# Shaping a minibinder for a cyanobacterial DUF2811 protein

Our target is a DUF2811 domain-containing protein from Cyanophyceae, or possibly one domain of it. The site is largely helical, with loop residues in the middle and at the chain's end.

Here is the target: MNTFVSILAEIPEELHESLANYLETHPNWDQDRVFTAALSLFLLQNGDQAKNYRSCARVYLETIFEQPF

And here is our 92-residue starting binder: NSLKVKRSVEELDNGDVYIEFINTLEEDGNRYSLDLIKDFKGGASKEDIIGLYEVLILNLEAFYKHSKDEKLKKKILKEINEAKEELEKVKQ

In silico complex, binder last:
Amino acid sequence: MNTFVSILAEIPEELHESLANYLETHPNWDQDRVFTAALSLFLLQNGDQAKNYRSCARVYLETIFEQPF
Amino acid sequence: NSLKVKRSVEELDNGDVYIEFINTLEEDGNRYSLDLIKDFKGGASKEDIIGLYEVLILNLEAFYKHSKDEKLKKKILKEINEAKEELEKVKQ
């Protein structure tokens, strides 16, 4: 069972434009999916704590492939 | 279609450990890559290395489940088994 959290964040206009263009040309992607993939990947690649590697990787991979594994 | 796997663990002269685990799947015009690059100053703990191997294996397992190319799936499975053997050596 998955739970979700909503957060309010501000991003630079230039990044928002890039996101909008991406979503316009990639119909299988939506804003939630992009942010989930980006955040999980950032934390996996830049995080210092081994205990978080597996959970971040699982979120990322499930998001990229749209399936649990 | 192709699978590219890079697994390197390098201990530098100053005691730092540099790890580069990169898995790339190209199939039917789509490219999937996870580039895991870590620099552990003063060395990497056993838990750090085990965690990274577990991510590597999860990534390959996701490729295996996703792929529809039976020849590629055999190659992915071989890589999974090799990574699991390396992980077991780390745990020892």

The binder meets the site with its third strand and first helix. Every structure and effect on binding here is computed by a predictive model, not measured. In each round, a script makes substitutions in the working design, the best sequence so far.

## The strand and the helix beside it

We begin with binder Lys38 to Asn and Lys65 to Leu. Lys38 hydrogen-bonds to the target backbone at Leu44, Gln45 and Gly47, and Lys65 does so at Pro68. Set against the start, this variant is a weaker predicted binder. Those bonds all disappear, a likely cause, though we cannot divide the blame.

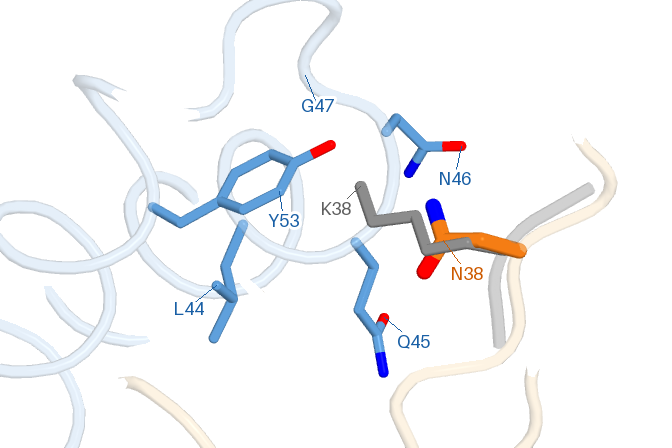
Binder Lys38 (gray) to Asn (orange), with target residues including Leu44, Gln45 and Gly47 in blue. Throughout, dashed lines are the polar contacts of just the one model drawn; the discussion ignores those that don't recur across predictions.

Next come binder Asp48 to Asn and Asn59 to Thr. The former grazes target Asp48, Ala50 and Tyr53, while the latter rests on target Leu61. The predicted consequence for complex formation is a gain, and we keep both. Their contacts hardly change, but binder Ser33 gains a backbone hydrogen bond to target Tyr60. Less repulsion between aspartates could help, as could threonine's methyl group beside a leucine.

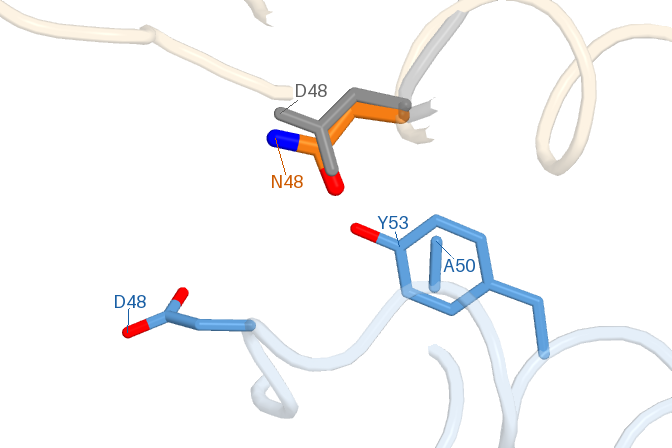
Binder Asp48 to Asn, near target Asp48, Ala50 and Tyr53.

Now we try binder Leu58 to Arg with Phe63 to Trp. The leucine skims target Arg54, Arg58 and Leu61, and the phenylalanine meets target Phe65. This sequence is predicted to bind far more loosely. Its placement on the target is too uncertain for contacts to tell us why.

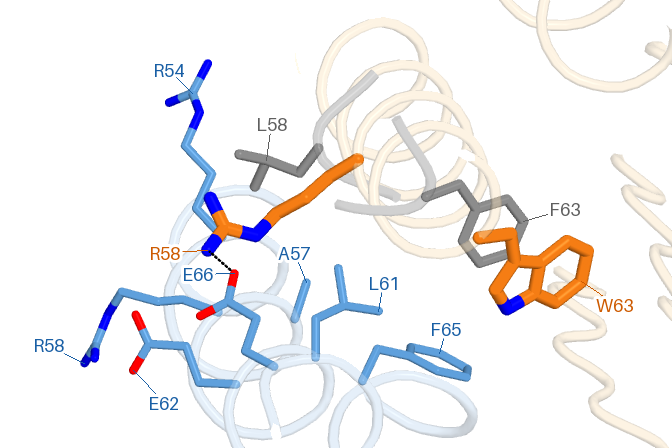
Binder Leu58 to Arg and Phe63 to Trp, with target Arg54, Arg58, Leu61 and Phe65.

On the strand, binder Leu36 to Val shortens a side chain touching target Leu44. With this substitution the modelled interaction is reinforced, so valine stays. It touches the same leucine, and the contacts leave the gain unexplained, although valine generally suits strands.

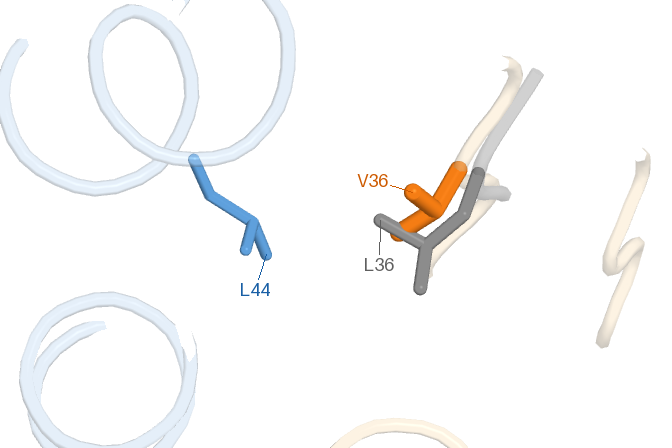
Binder Leu36 to Val, beside target Leu44.

Binder Thr59 to Phe puts a ring where threonine meets target Leu61. When it enters the working design, predicted binding is greatly weakened. The ring also reaches target Leu44, which loses contact with binder Leu34 and Val36. The added bulk probably crowds the strand away.

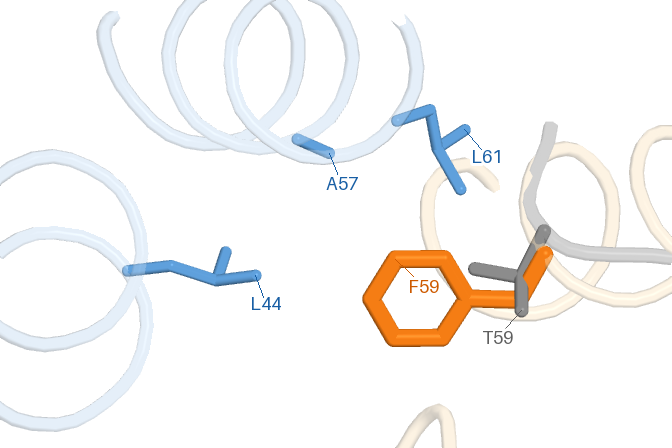
Binder Thr59 to Phe, with target Leu44, Ala57 and Leu61.

We then pair binder Leu34 to Ile with Leu58 to Ala. Leu34 lies against target Leu44, Tyr60 and Leu61, and Leu58 against target Arg54. With these, the binder is expected to hold the target much less avidly. Ile34 misses target Leu44, Ala58 only brushes target Leu61, and binder Thr59 loses that leucine. Thinner hydrophobic packing from either substitution could be responsible.

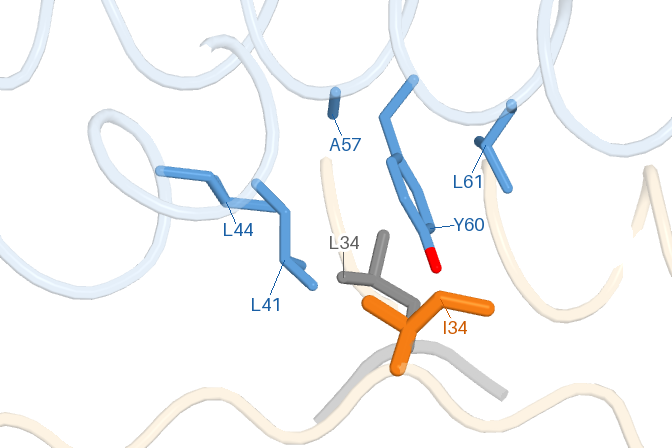
Binder Leu34 to Ile, with target Leu44, Tyr60 and Leu61.

## Along the face of the helix

Binder Ala62 to Met lengthens a side chain among target Leu61, Phe65 and Phe69. Compared with the working design, this variant is a stronger predicted binder, and we carry it forward. Methionine keeps those neighbours and adds target Glu62 and Gln67. Its flexible, nonpolar chain seems to fill spare room, outweighing the loss of binder Ser33's hydrogen bond.

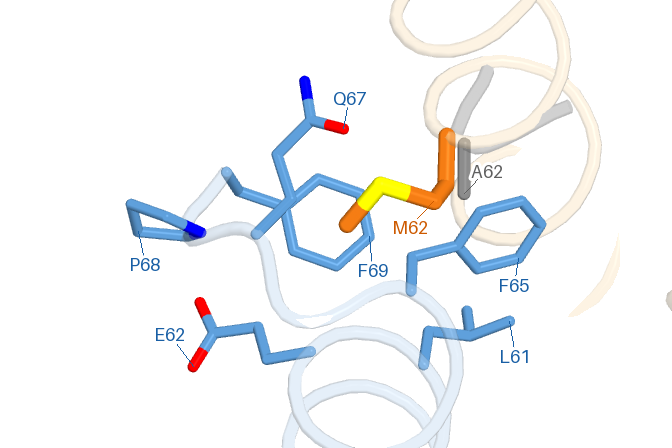
Binder Ala62 to Met, among target Leu61, Glu62, Phe65, Gln67 and Phe69.

Binder Leu52 to Lys adds charge where leucine leans on target Tyr53. For complex formation, the computed result is a loss. Lysine still touches the tyrosine, but binder Lys38 loses its bonds to target Leu44 and Gln45, and binder Val36 leaves that leucine. Perhaps the new charge unsettles the nearby lysine.

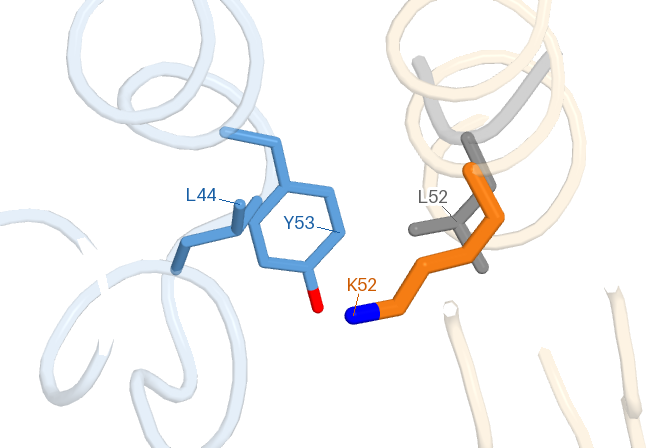
Binder Leu52 to Lys, with target Leu44 and Tyr53.

Binder Phe63 to Val removes the ring that meets target Phe65. The valine sequence binds more loosely in the model. Valine scarcely reaches that target ring, suggesting it is too short for the job.

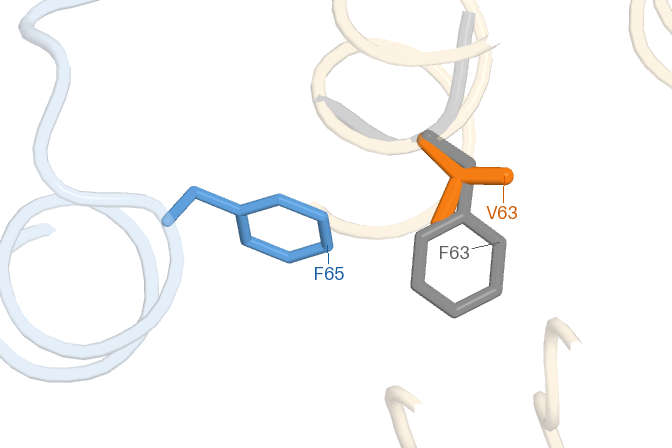
Binder Phe63 to Val, opposite target Phe65.

This round takes binder Leu58 to Arg alone, with the leucine now touching target Arg54 and Phe69. The predicted interaction is severely undermined. Arginine keeps the Phe69 contact but brings positive charge close to target Arg54. Repulsion is the likely cost, even though binder Glu54 gains a salt bridge to that same residue.

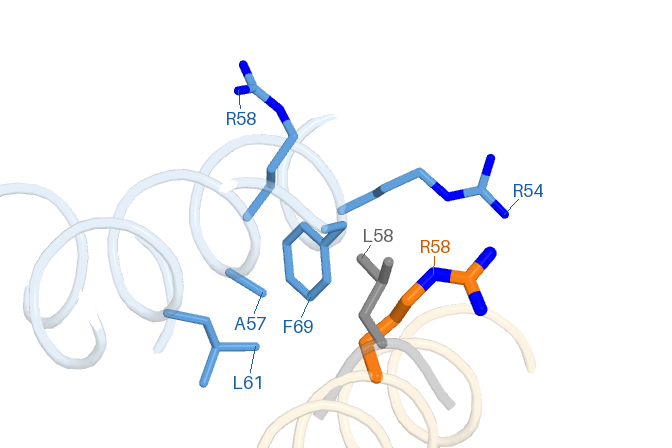
Binder Leu58 to Arg, with target Arg54, Arg58 and Phe69.

Binder Met62 to Asp replaces the side chain spanning target Leu61, Glu62, Phe65, Gln67 and Phe69. Introduced into the working design, it sharply weakens predicted binding. Of those neighbours only Leu61 and Phe65 remain, and binder Lys65 lets go of target Gln67 and Pro68. A short, charged group probably pays heavily for shedding water in this oily patch.

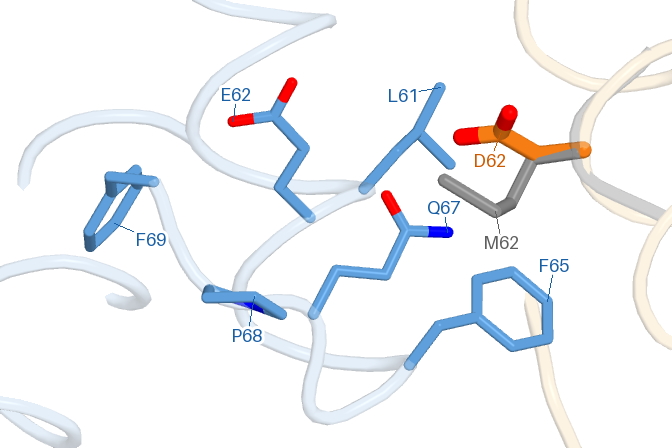
Binder Met62 to Asp, among target Leu61, Phe65, Gln67 and Phe69.

## Around the target's middle loop

Binder Glu47 to Phe changes a residue in glancing contact with target Ala50. We can expect this binder to hold the target about as before, and glutamate stays. The ring makes equally little contact, so the position appears peripheral.

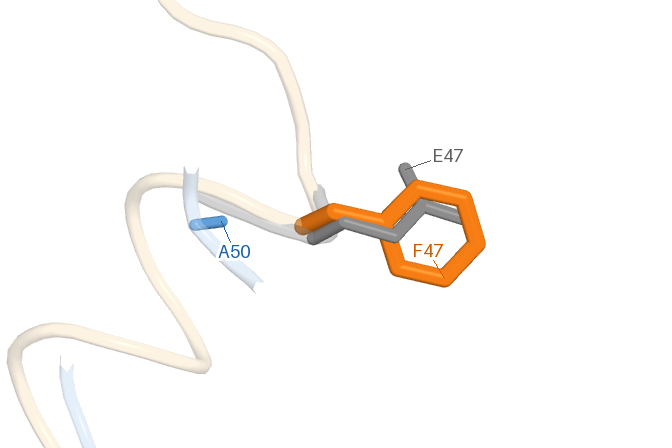
Binder Glu47 to Phe, near target Ala50.

Binder Lys38 to Leu replaces the lysine that bonds to the target backbone and lies against target Gln45 and Tyr53. Beside the working design, this variant is a weaker predicted binder. Leucine retains only packing with Gln45. As with asparagine, the hydrogen bonds vanish, suggesting that they need both lysine's reach and its amino group.

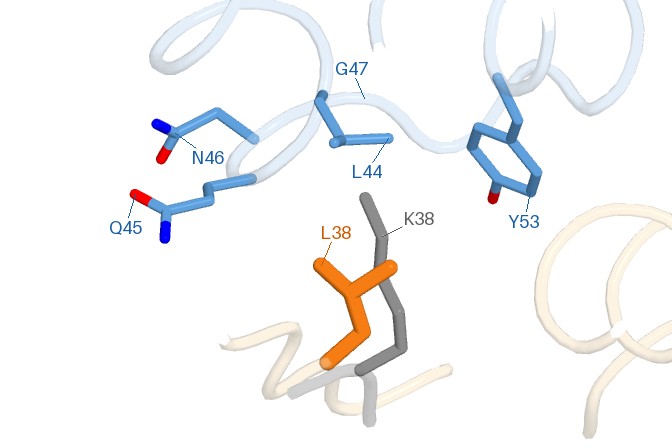
Binder Lys38 to Leu, with target Leu44, Gln45, Gly47 and Tyr53.

Now consider binder Asp35 to Asn with Asn48 to Glu. Asp35 makes a backbone hydrogen bond to target Gln45, while Asn48 grazes target Asp48, Ala50 and Tyr53. The predicted effect on complex formation is negligible, and neither is kept. The bond survives, as backbone bonds often do when side chains change, and Glu48 settles against target Ala50. Restoring an acid here without evident cost makes repulsion a less convincing account of round two.

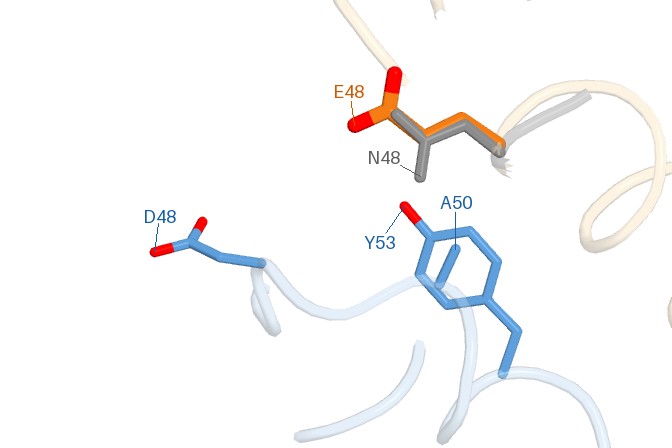
Binder Asn48 to Glu, near target Asp48, Ala50 and Tyr53.

## From the centre to the target's tail

Binder Val55 to Leu adds one carbon amid target Leu44, Tyr53 and Ala57. The resulting sequence is computed to bind far more loosely. Leucine keeps the same partners, but binder Val36 loses target Leu44. We can infer a snug space, where extra volume displaces a neighbour.

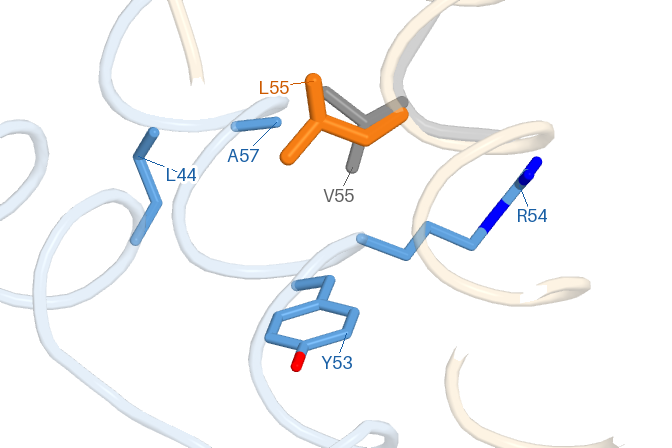
Binder Val55 to Leu, amid target Leu44, Tyr53 and Ala57.

Binder Thr59 to Tyr revisits the contact with target Leu61. Through this substitution, the modelled interaction is badly undermined. Like phenylalanine, tyrosine takes target Leu44 from binder Leu34 and Val36, and here binder Asp35 also loses its backbone bond. Crowding again seems likely.

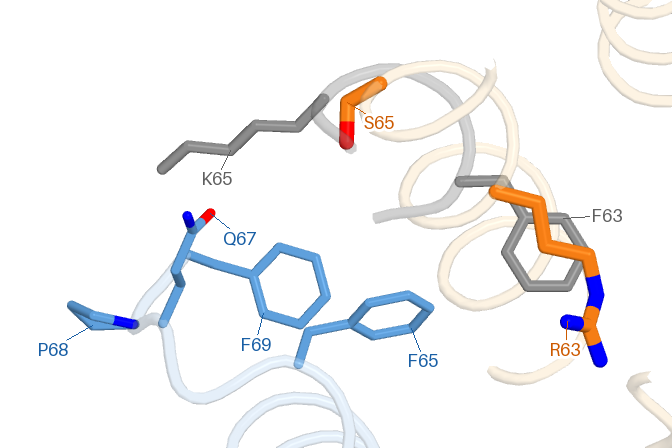
Binder Thr59 to Tyr, with target Leu44, Ala57 and Leu61.

We combine binder Phe63 to Arg with Lys65 to Ser. The phenylalanine meets target Phe65, and the lysine touches target Gln67 and bonds to Pro68's backbone. When both enter the working design, predicted binding falls steeply. Neither newcomer holds a lasting contact with the target, and both losses may contribute.

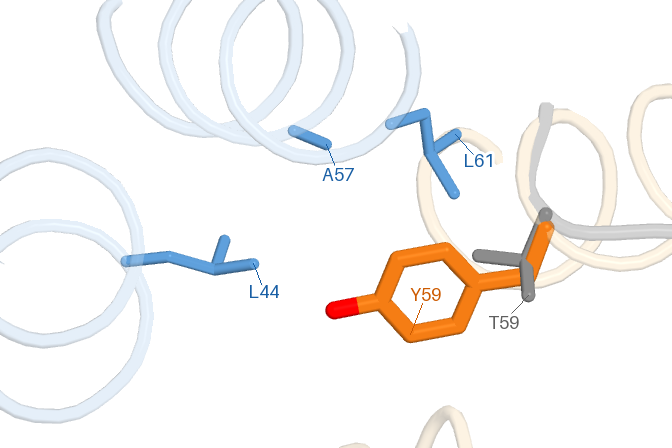
Binder Phe63 to Arg and Lys65 to Ser, with target Phe65, Gln67, Pro68 and Phe69.

Binder Phe63 to Trp, now alone, enlarges the ring facing target Phe65. With tryptophan, the binder is expected to engage less avidly. The contact persists, so it offers no clear explanation, though the larger ring may fit less well.

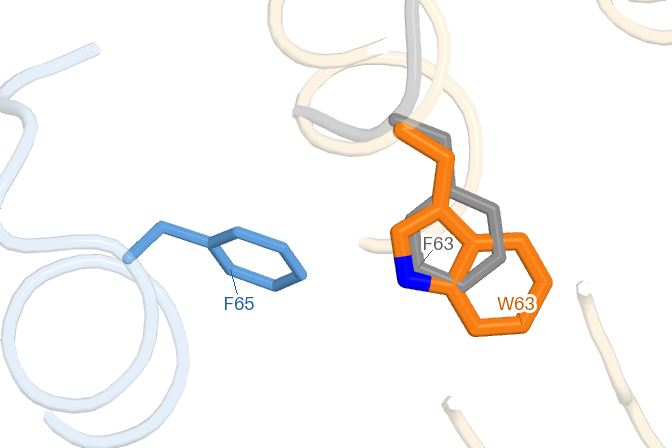
Binder Phe63 to Trp, opposite target Phe65.

## The interface as a whole

Our best design carries Leu36 to Val, Asp48 to Asn, Asn59 to Thr and Ala62 to Met. It is predicted to bind far better than the start, with a confidently modelled interface.

Here is its sequence: NSLKVKRSVEELDNGDVYIEFINTLEEDGNRYSLDVIKDFKGGASKENIIGLYEVLILTLEMFYKHSKDEKLKKKILKEINEAKEELEKVKQ

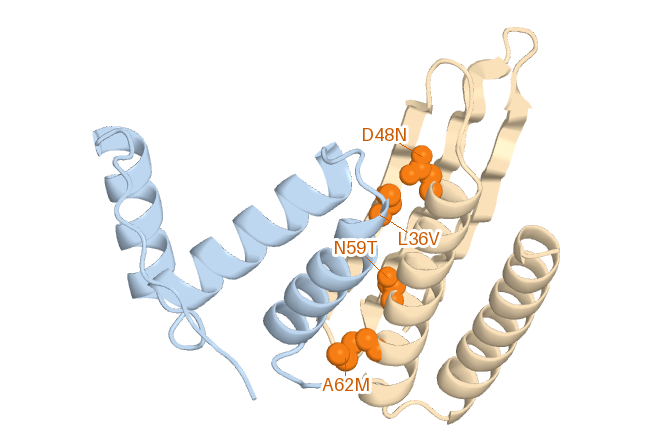
The final complex, with the target pale blue, the binder pale orange and the substituted side chains as orange spheres.

So what does this target want? Around target Leu44 and Leu61, the predictions favor compact binder side chains: Val36, Val55 and Thr59, alongside Leu34. Toward the target's tail, they favor a long, nonpolar methionine at binder position 62, and phenylalanine at 63 over either valine or tryptophan. They also favor binder Lys38, and possibly Lys65, donating hydrogen bonds to the target backbone, with uncharged leucines at binder positions 52 and 58.

Binder positions 35, 47 and 48 appear more tolerant. What the predictions advise against in the binder is extra bulk at 55, aromatic rings at 59, an acid at 62, and positive charge at 52 or, especially, at 58, where it faces target Arg54.